Q: The target is limonene-1,2-epoxide hydrolase from Gammaproteobacteria.

Target sequence: MSENTMPKDAMPKDYERFMQEFVAAWCNKDLEALMGCFTDDAEYNNVPMPPINKGKDEIRAFIEGFLGSMDSIEFVVHRQVVNGDTVMNERTDHIVLNGKKIALPVMGVFEFREGKIARWWDYFDMGPFSG

Starting nanobody, numbered sequentially: EVQLVESGGGLVQPGRSLTLSCAASGFNIGFIIMGWYRQAPGKQRELVAAIIVLMTDYADSVKGRFTISRDNAKNSIYLQMNSLRPEDTALYYCAKWPASVTSFDDLGRPEYWGQGTQVTVSS

Co-folded model of the target and the binder:
Amino acid sequence: MSENTMPKDAMPKDYERFMQEFVAAWCNKDLEALMGCFTDDAEYNNVPMPPINKGKDEIRAFIEGFLGSMDSIEFVVHRQVVNGDTVMNERTDHIVLNGKKIALPVMGVFEFREGKIARWWDYFDMGPFSG
Amino acid sequence: EVQLVESGGGLVQPGRSLTLSCAASGFNIGFIIMGWYRQAPGKQRELVAAIIVLMTDYADSVKGRFTISRDNAKNSIYLQMNSLRPEDTALYYCAKWPASVTSFDDLGRPEYWGQGTQVTVSS
């Protein structure tokens, strides 16, 4: 019995590439690309901004509001670790909200299921939105 | 189901202050424009204040006296009304605009509003 080949499902579900494409979709304000990244029952939590967005309808409404309110968006990932179907990243979300430049430090935690985001928690401070 | 529940109205003397609250349910207030409008007897409904995240806009008649704010933990917005005048007497409504509405300049009609809370400013 030869065990020298990796199972097809053990090849990277290339979460590094997934995250690059996900970040690019945010920068391009591509709502449909973003929505395609979530499972049907996904939960998206901006921790300082409850409640949790549950399911694609609530997630779409939240993302649409975000994309519409920002003059520009650029997410810059500084560190990213992958463990199984969990991805964690440290990033800066560079956004321009009605002319105001904001550089928001964020720690994101992603849980994947079947190659899509099933849960996404972003931890950040609301202070940069003041002033 | 989207619900907006206003509270905090009442009868107050001129010069006093009052805080209105609006608890939102069925959606995350997130990056959605929320606001307050009022309707005095026999008058058209007018927008008083609007907020998206921490950015605000006010009707000229209330600037410097009223402050709109939000509390993300409670999924709520507030209207702090200082230096109240008899002309502020109205039914005050919390309002939610569609997620596709992104500018205070292009608000149009709100998508949802509550039943309102009465504010009466009288001696």

A: All structures and binding effects here are computed, and none of these binders has been made or measured.

Q: What does F31Y+M55G in the binder do to complex formation?

A: Complex formation is predicted to be disfavoured. In the starting binder, Phe31 of CDR1 sits among the target's Met49, Phe62, Gly65, Phe66, Met70 and Phe129, while Met55 of CDR2 rests on target Leu97 and Asn98. The mutant cannot be placed reliably. A hydroxyl may suit that greasy pocket poorly, and glycine removes a packing side chain, so either substitution could be responsible.

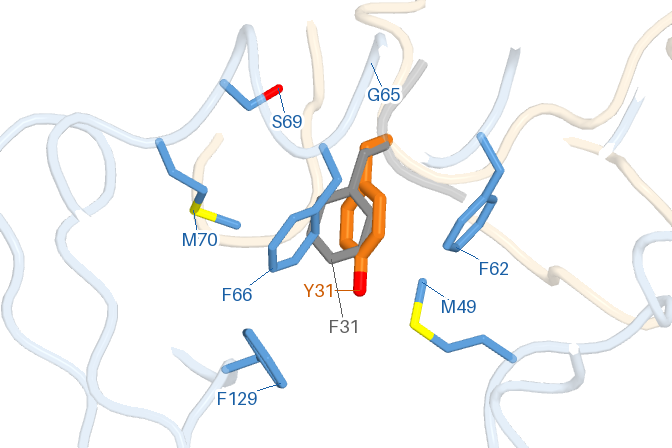
F31Y is shown with the old side chain gray, the new one orange and target residues blue, including Met49, Phe62, Phe66 and Phe129. The close-ups each come from a single predicted structure, whose polar contacts are dashed; some don't hold up in repeat predictions, and the text doesn't count them.

Q: Would N28L+L54H give me a better binder than I have now?

A: No, the prediction is a worse binder. Asn28 in CDR1 originally hydrogen-bonds to the backbone of target Met49 and Pro51, which a leucine side chain cannot do. Leu54 in CDR2 lies against target Phe129 and Ser130, where histidine may fit less well. Without a dependable model of the mutant complex, both explanations are inferences.

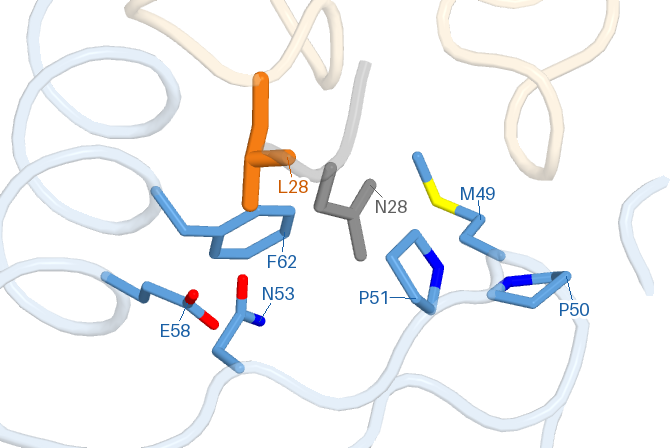
N28L is shown near target Met49, Pro51, Asn53 and Phe62.

Q: Is binding worse or better with N28T+L54E?

A: Worse, by prediction, and the binding geometry is uncertain. Threonine is polar but may not reach the target backbone as the binder's Asn28 does. Glutamate would bring a negative charge beside the ring of target Phe129. Their effects cannot be separated.

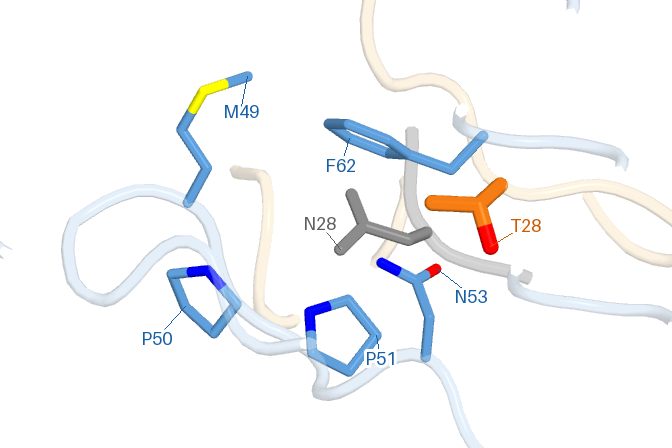
N28T is shown with target Met49, Pro50, Pro51, Asn53 and Phe62.

Q: Does N28R+M55I weaken the interaction?

A: No, the modelled interaction is essentially unaffected. The binder's Arg28 gives up the backbone hydrogen bonds but stays against target Pro51 and bonds to target Asn53. Ile55 keeps target Leu97 and trades Asn98 for Lys100, and the binder's Val53 also reaches Leu97. Gains plausibly offset losses, and the start remains the running best.

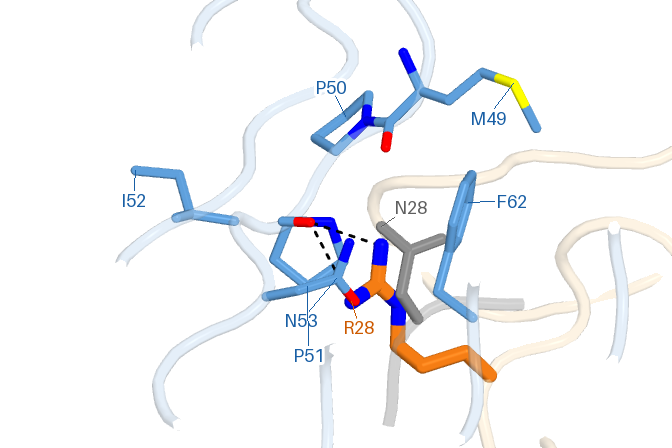
N28R is shown beside target Pro51, Asn53 and Phe62.

Q: Is the binder improved by F31E+A99I?

A: It appears not; predicted binding worsens greatly, and no trustworthy complex emerges. Glutamate would put a charge in the hydrophobic pocket that the binder's Phe31 fills, which is usually costly. In CDR3, Ala99 lies against target Ala61 and Glu64, where the bulkier isoleucine could add crowding.

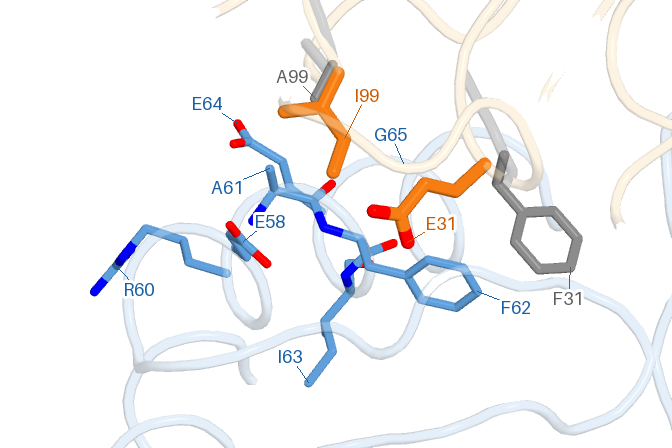
F31E+A99I is laid onto the earlier design's pose, near target Ala61, Phe62, Glu64 and Gly65.

Q: What is the predicted effect of N28R+S100D on complex formation?

A: It is predicted to be about unchanged. The binder's Arg28 keeps only target Pro51, and Asp100 in CDR3 grazes target Gly68, where serine had no steady partner. Binder Leu54 swaps target Ser130 for Met126, and framework Asn72 leaves target Met49. The hydrogen bonds of Asn28 seem dispensable here, but neither substitution is kept.

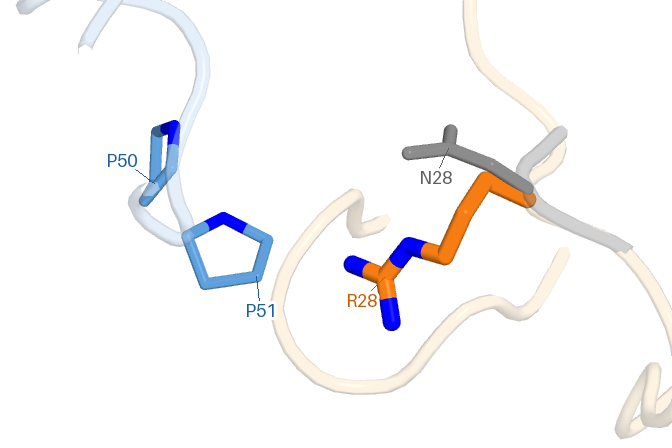
N28R is shown by target Pro50 and Pro51, with the old binder laid onto the new pose.

Q: Would choosing T56Y give me a better binder?

A: Yes, a better binder is predicted, and it becomes the running best. Neither threonine nor tyrosine at this CDR2 position touches the target steadily, so direct contacts do not explain the gain. An effect on loop shape is one possibility.

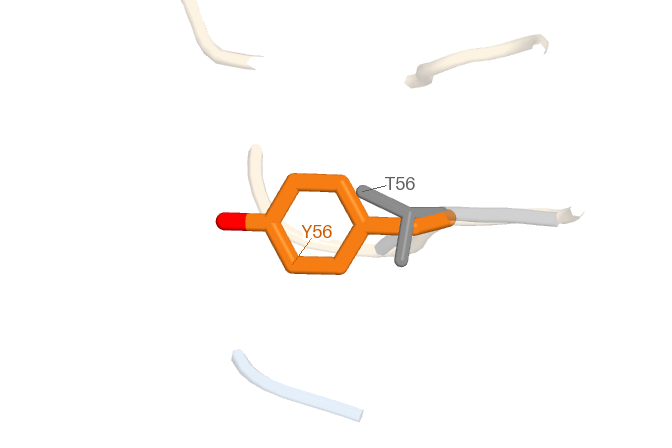
T56Y is shown with the old binder laid onto the new pose and no target residue close enough to draw.

Q: With Tyr56 in place, is binding worse or better with N28R+M55Q?

A: Neither; computed binding is about the same, so the running best stands. The binder's Arg28 still touches target Pro51 but loses the hydrogen bond to it and the contact with Phe62. Gln55 gains a hydrogen bond to target Asn98 while giving up methionine's contacts with Leu97 and Lys100, perhaps an even trade.

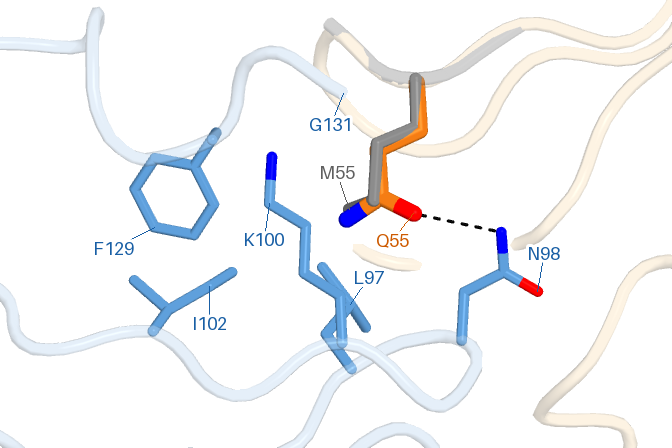
M55Q is shown with target Leu97, Asn98 and Lys100.

Q: Does L54I+S100D weaken the interaction?

A: Yes, it is predicted to weaken it, and the mutant has no reliable placement. In the running best, Leu54 leans on target Met126 and Phe129, while Ser100 only brushes target Gly68. S100D appeared earlier in a neutral pair, which casts suspicion on isoleucine's branching near the backbone, though nothing isolates it.

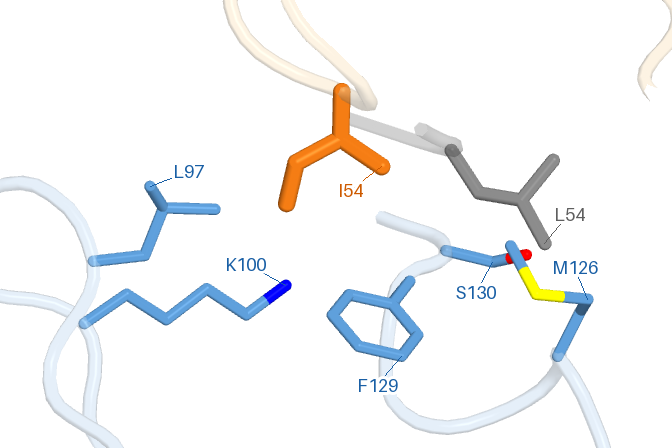
L54I is shown near target Met126, Phe129 and Ser130.

Q: Is the binder improved by F31A+A99S?

A: It appears not; modelled binding is far worse, with no clear docking arrangement. Alanine removes the binder's Phe31 ring from among target Met49, Phe62, Phe66, Met70 and Phe129, probably leaving a cavity. Binder Ala99 touches target Gly65 and shares a backbone hydrogen bond with target Ser69, a bond serine could in principle keep.

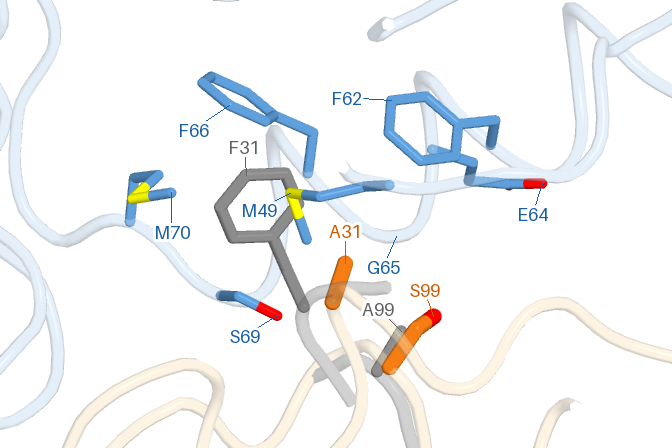
F31A+A99S is laid onto the earlier design's pose, near target Met49, Phe62, Phe66 and Ser69.

Q: How does F31M+S100H affect complex formation?

A: Complex formation is predicted to be strongly disfavoured, and the new contacts cannot be assigned. Methionine is hydrophobic but lacks the flat, rigid ring of the binder's Phe31, so the pocket may need shape as well as greasiness. Histidine also adds bulk near target Gly68 and could share the blame.

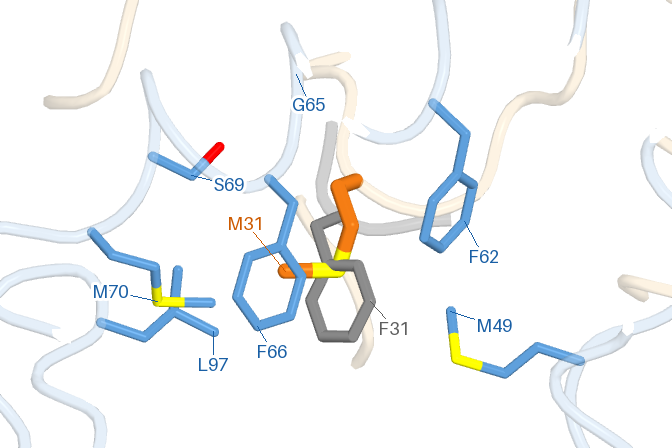
F31M is shown among target Met49, Phe62, Phe66 and Met70.

Q: Would M55H+T102L give me a better binder than the running best?

A: No, a much worse one is expected, with no settled position on the target. Histidine may not reproduce the flexible fit of binder Met55 against target Leu97, Asn98 and Lys100. Thr102 in CDR3 touches target Ser69 and makes a backbone-to-backbone hydrogen bond with Asn98, a polar arrangement that leucine might disturb.

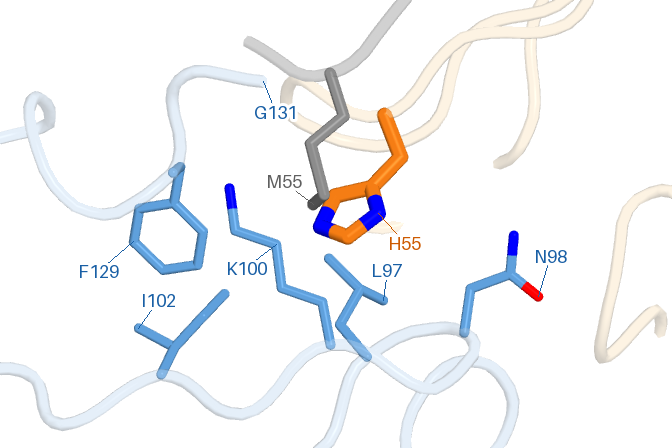
M55H is shown beside target Leu97, Asn98 and Lys100.

Q: Is binding worse or better with L54K+T102K?

A: Better, by prediction, and both substitutions join the running best. The binder's Lys54 keeps leucine's contacts with target Met126 and Phe129, presumably through its long hydrocarbon stem. Lys102 retains threonine's contacts, hydrogen-bonds to the backbone of target Gly68 and reaches target Asp71, whose negative charge may offset the nearby target Lys29. Binder Ser103 also meets target Asn98, while Phe31 loses a backbone hydrogen bond to target Ser69. Neither lysine can be credited alone.

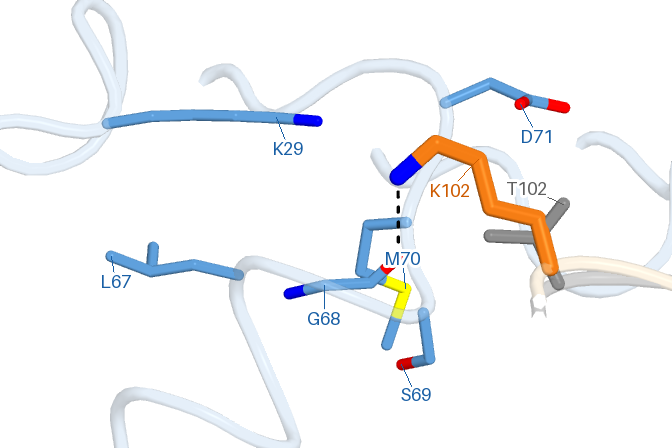
T102K is shown with target Lys29, Gly68, Ser69 and Asp71.

Q: Does G30S+A99S weaken the interaction?

A: No, the predicted interaction tightens, making this mutant the running best. In CDR1, Gly30 only skimmed target Met49 and Phe62, whereas Ser30 settles against Phe62. Binder Ser99 preserves the backbone bond with target Ser69. Elsewhere, Asn28 gains a hydrogen bond to target Asn53 and Val53 meets target Leu97. The gain belongs to the pair, but it suggests that F31A caused the earlier loss with F31A+A99S.

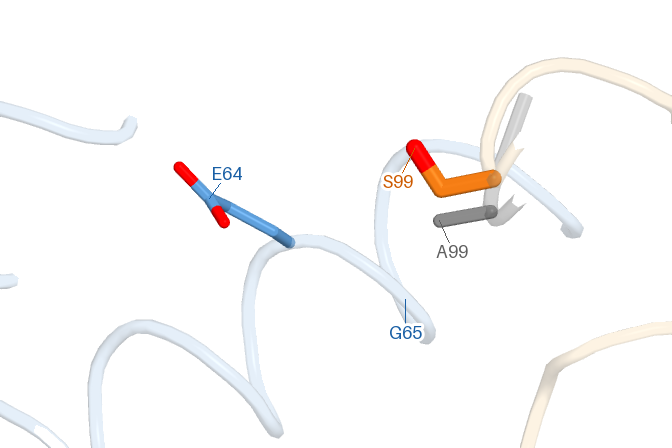
A99S is shown near target Glu64 and Gly65.

Q: Is the binder improved by K102L?

A: It appears not; predicted binding falls sharply. The binder's Lys102 hydrogen-bonds to target Gly68 and Asn98 and lies along Ser69, Met70 and Asp71. Leucine loses all of these and sits against target Leu97 and Lys100 instead. Escaping the like charge of target Lys29 evidently does not compensate. As a lone substitution, this also suggests that leucine contributed to the loss with M55H+T102L.

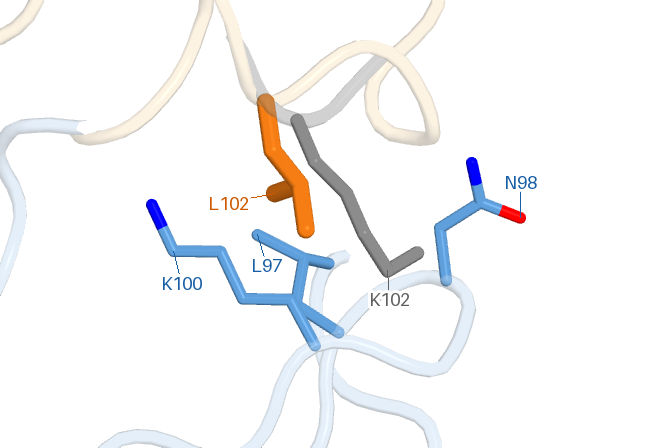
K102L is shown by target Leu97, Asn98 and Lys100, with the old binder laid onto the new pose.

Q: What is the prediction for complex formation with F104G?

A: It is predicted to be heavily disfavoured, and the mutant finds no convincing placement. Phe104 in CDR3 rests against target Asn98 and hydrogen-bonds to it through its own backbone. Glycine could still form that bond, so the likelier costs are lost packing and a floppier loop.

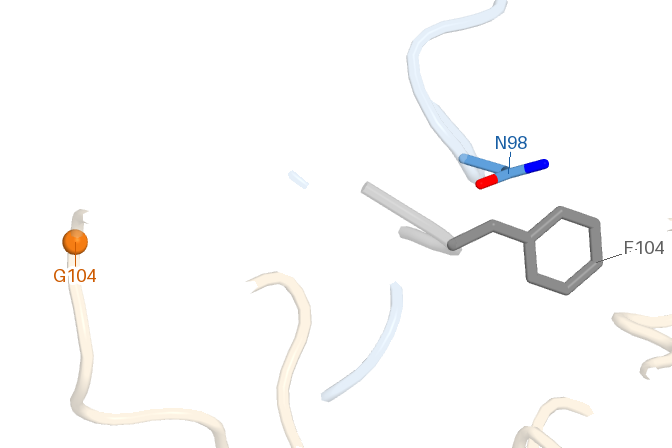
F104G is laid onto the earlier design's pose beside target Asn98.

Q: Would F31S+S100T give me a better binder?

A: No, a far worse binder is predicted, with an uncertain complex. Small, polar serine probably cannot fill the pocket around the binder's Phe31, which now includes target Leu97. S100T is a milder change at a marginal contact with target Gly68, though its share is unknown.

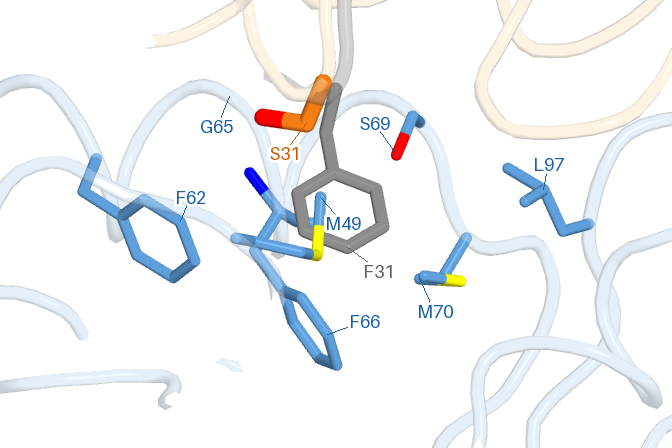
F31S is shown among target Met49, Phe62, Phe66, Met70 and Leu97.

Q: Which design is best overall?

A: The one carrying G30S+L54K+T56Y+A99S+T102K. It is predicted to bind far better than the start, with moderate confidence in its modelled interface.

Final sequence: EVQLVESGGGLVQPGRSLTLSCAASGFNISFIIMGWYRQAPGKQRELVAAIIVKMYDYADSVKGRFTISRDNAKNSIYLQMNSLRPEDTALYYCAKWPSSVKSFDDLGRPEYWGQGTQVTVSS

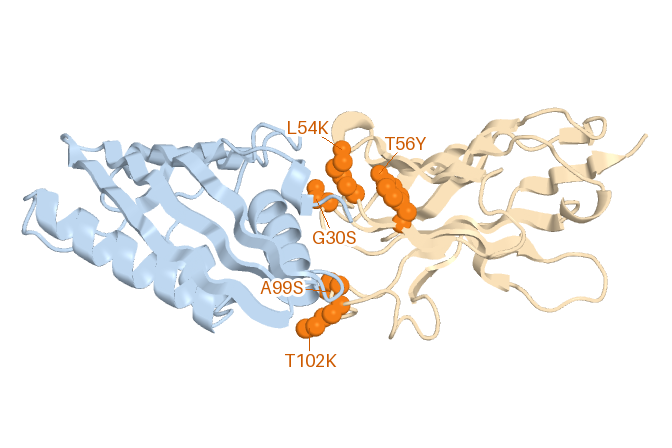
The whole final complex is shown with the target pale blue, the binder pale orange and side chains that differ from the start as orange spheres.

Q: What does this target want from a binder?

A: The predictions favour phenylalanine at binder position 31, in the target pocket of Met49, Phe62, Phe66, Met70, Leu97 and Phe129, with serine alongside at 30. Every mutant replacing that phenylalanine fares worse, although each carries a second substitution. In CDR2, they favour Ile52, Val53, Lys54 and Met55 laying hydrocarbon across the target surface around Leu97, Met126 and Phe129, plus Tyr56 for reasons the contacts leave open.

In CDR3, they favour backbone hydrogen bonds to target Ser69 and Asn98, with a small residue at 99, lysine at 102 reaching target Gly68 and Asp71, and phenylalanine at 104. Binder position 28 is more forgiving, accepting asparagine or arginine. The predictions argue most strongly against a charged, small or non-aromatic residue at 31, leucine at 102 and glycine at 104.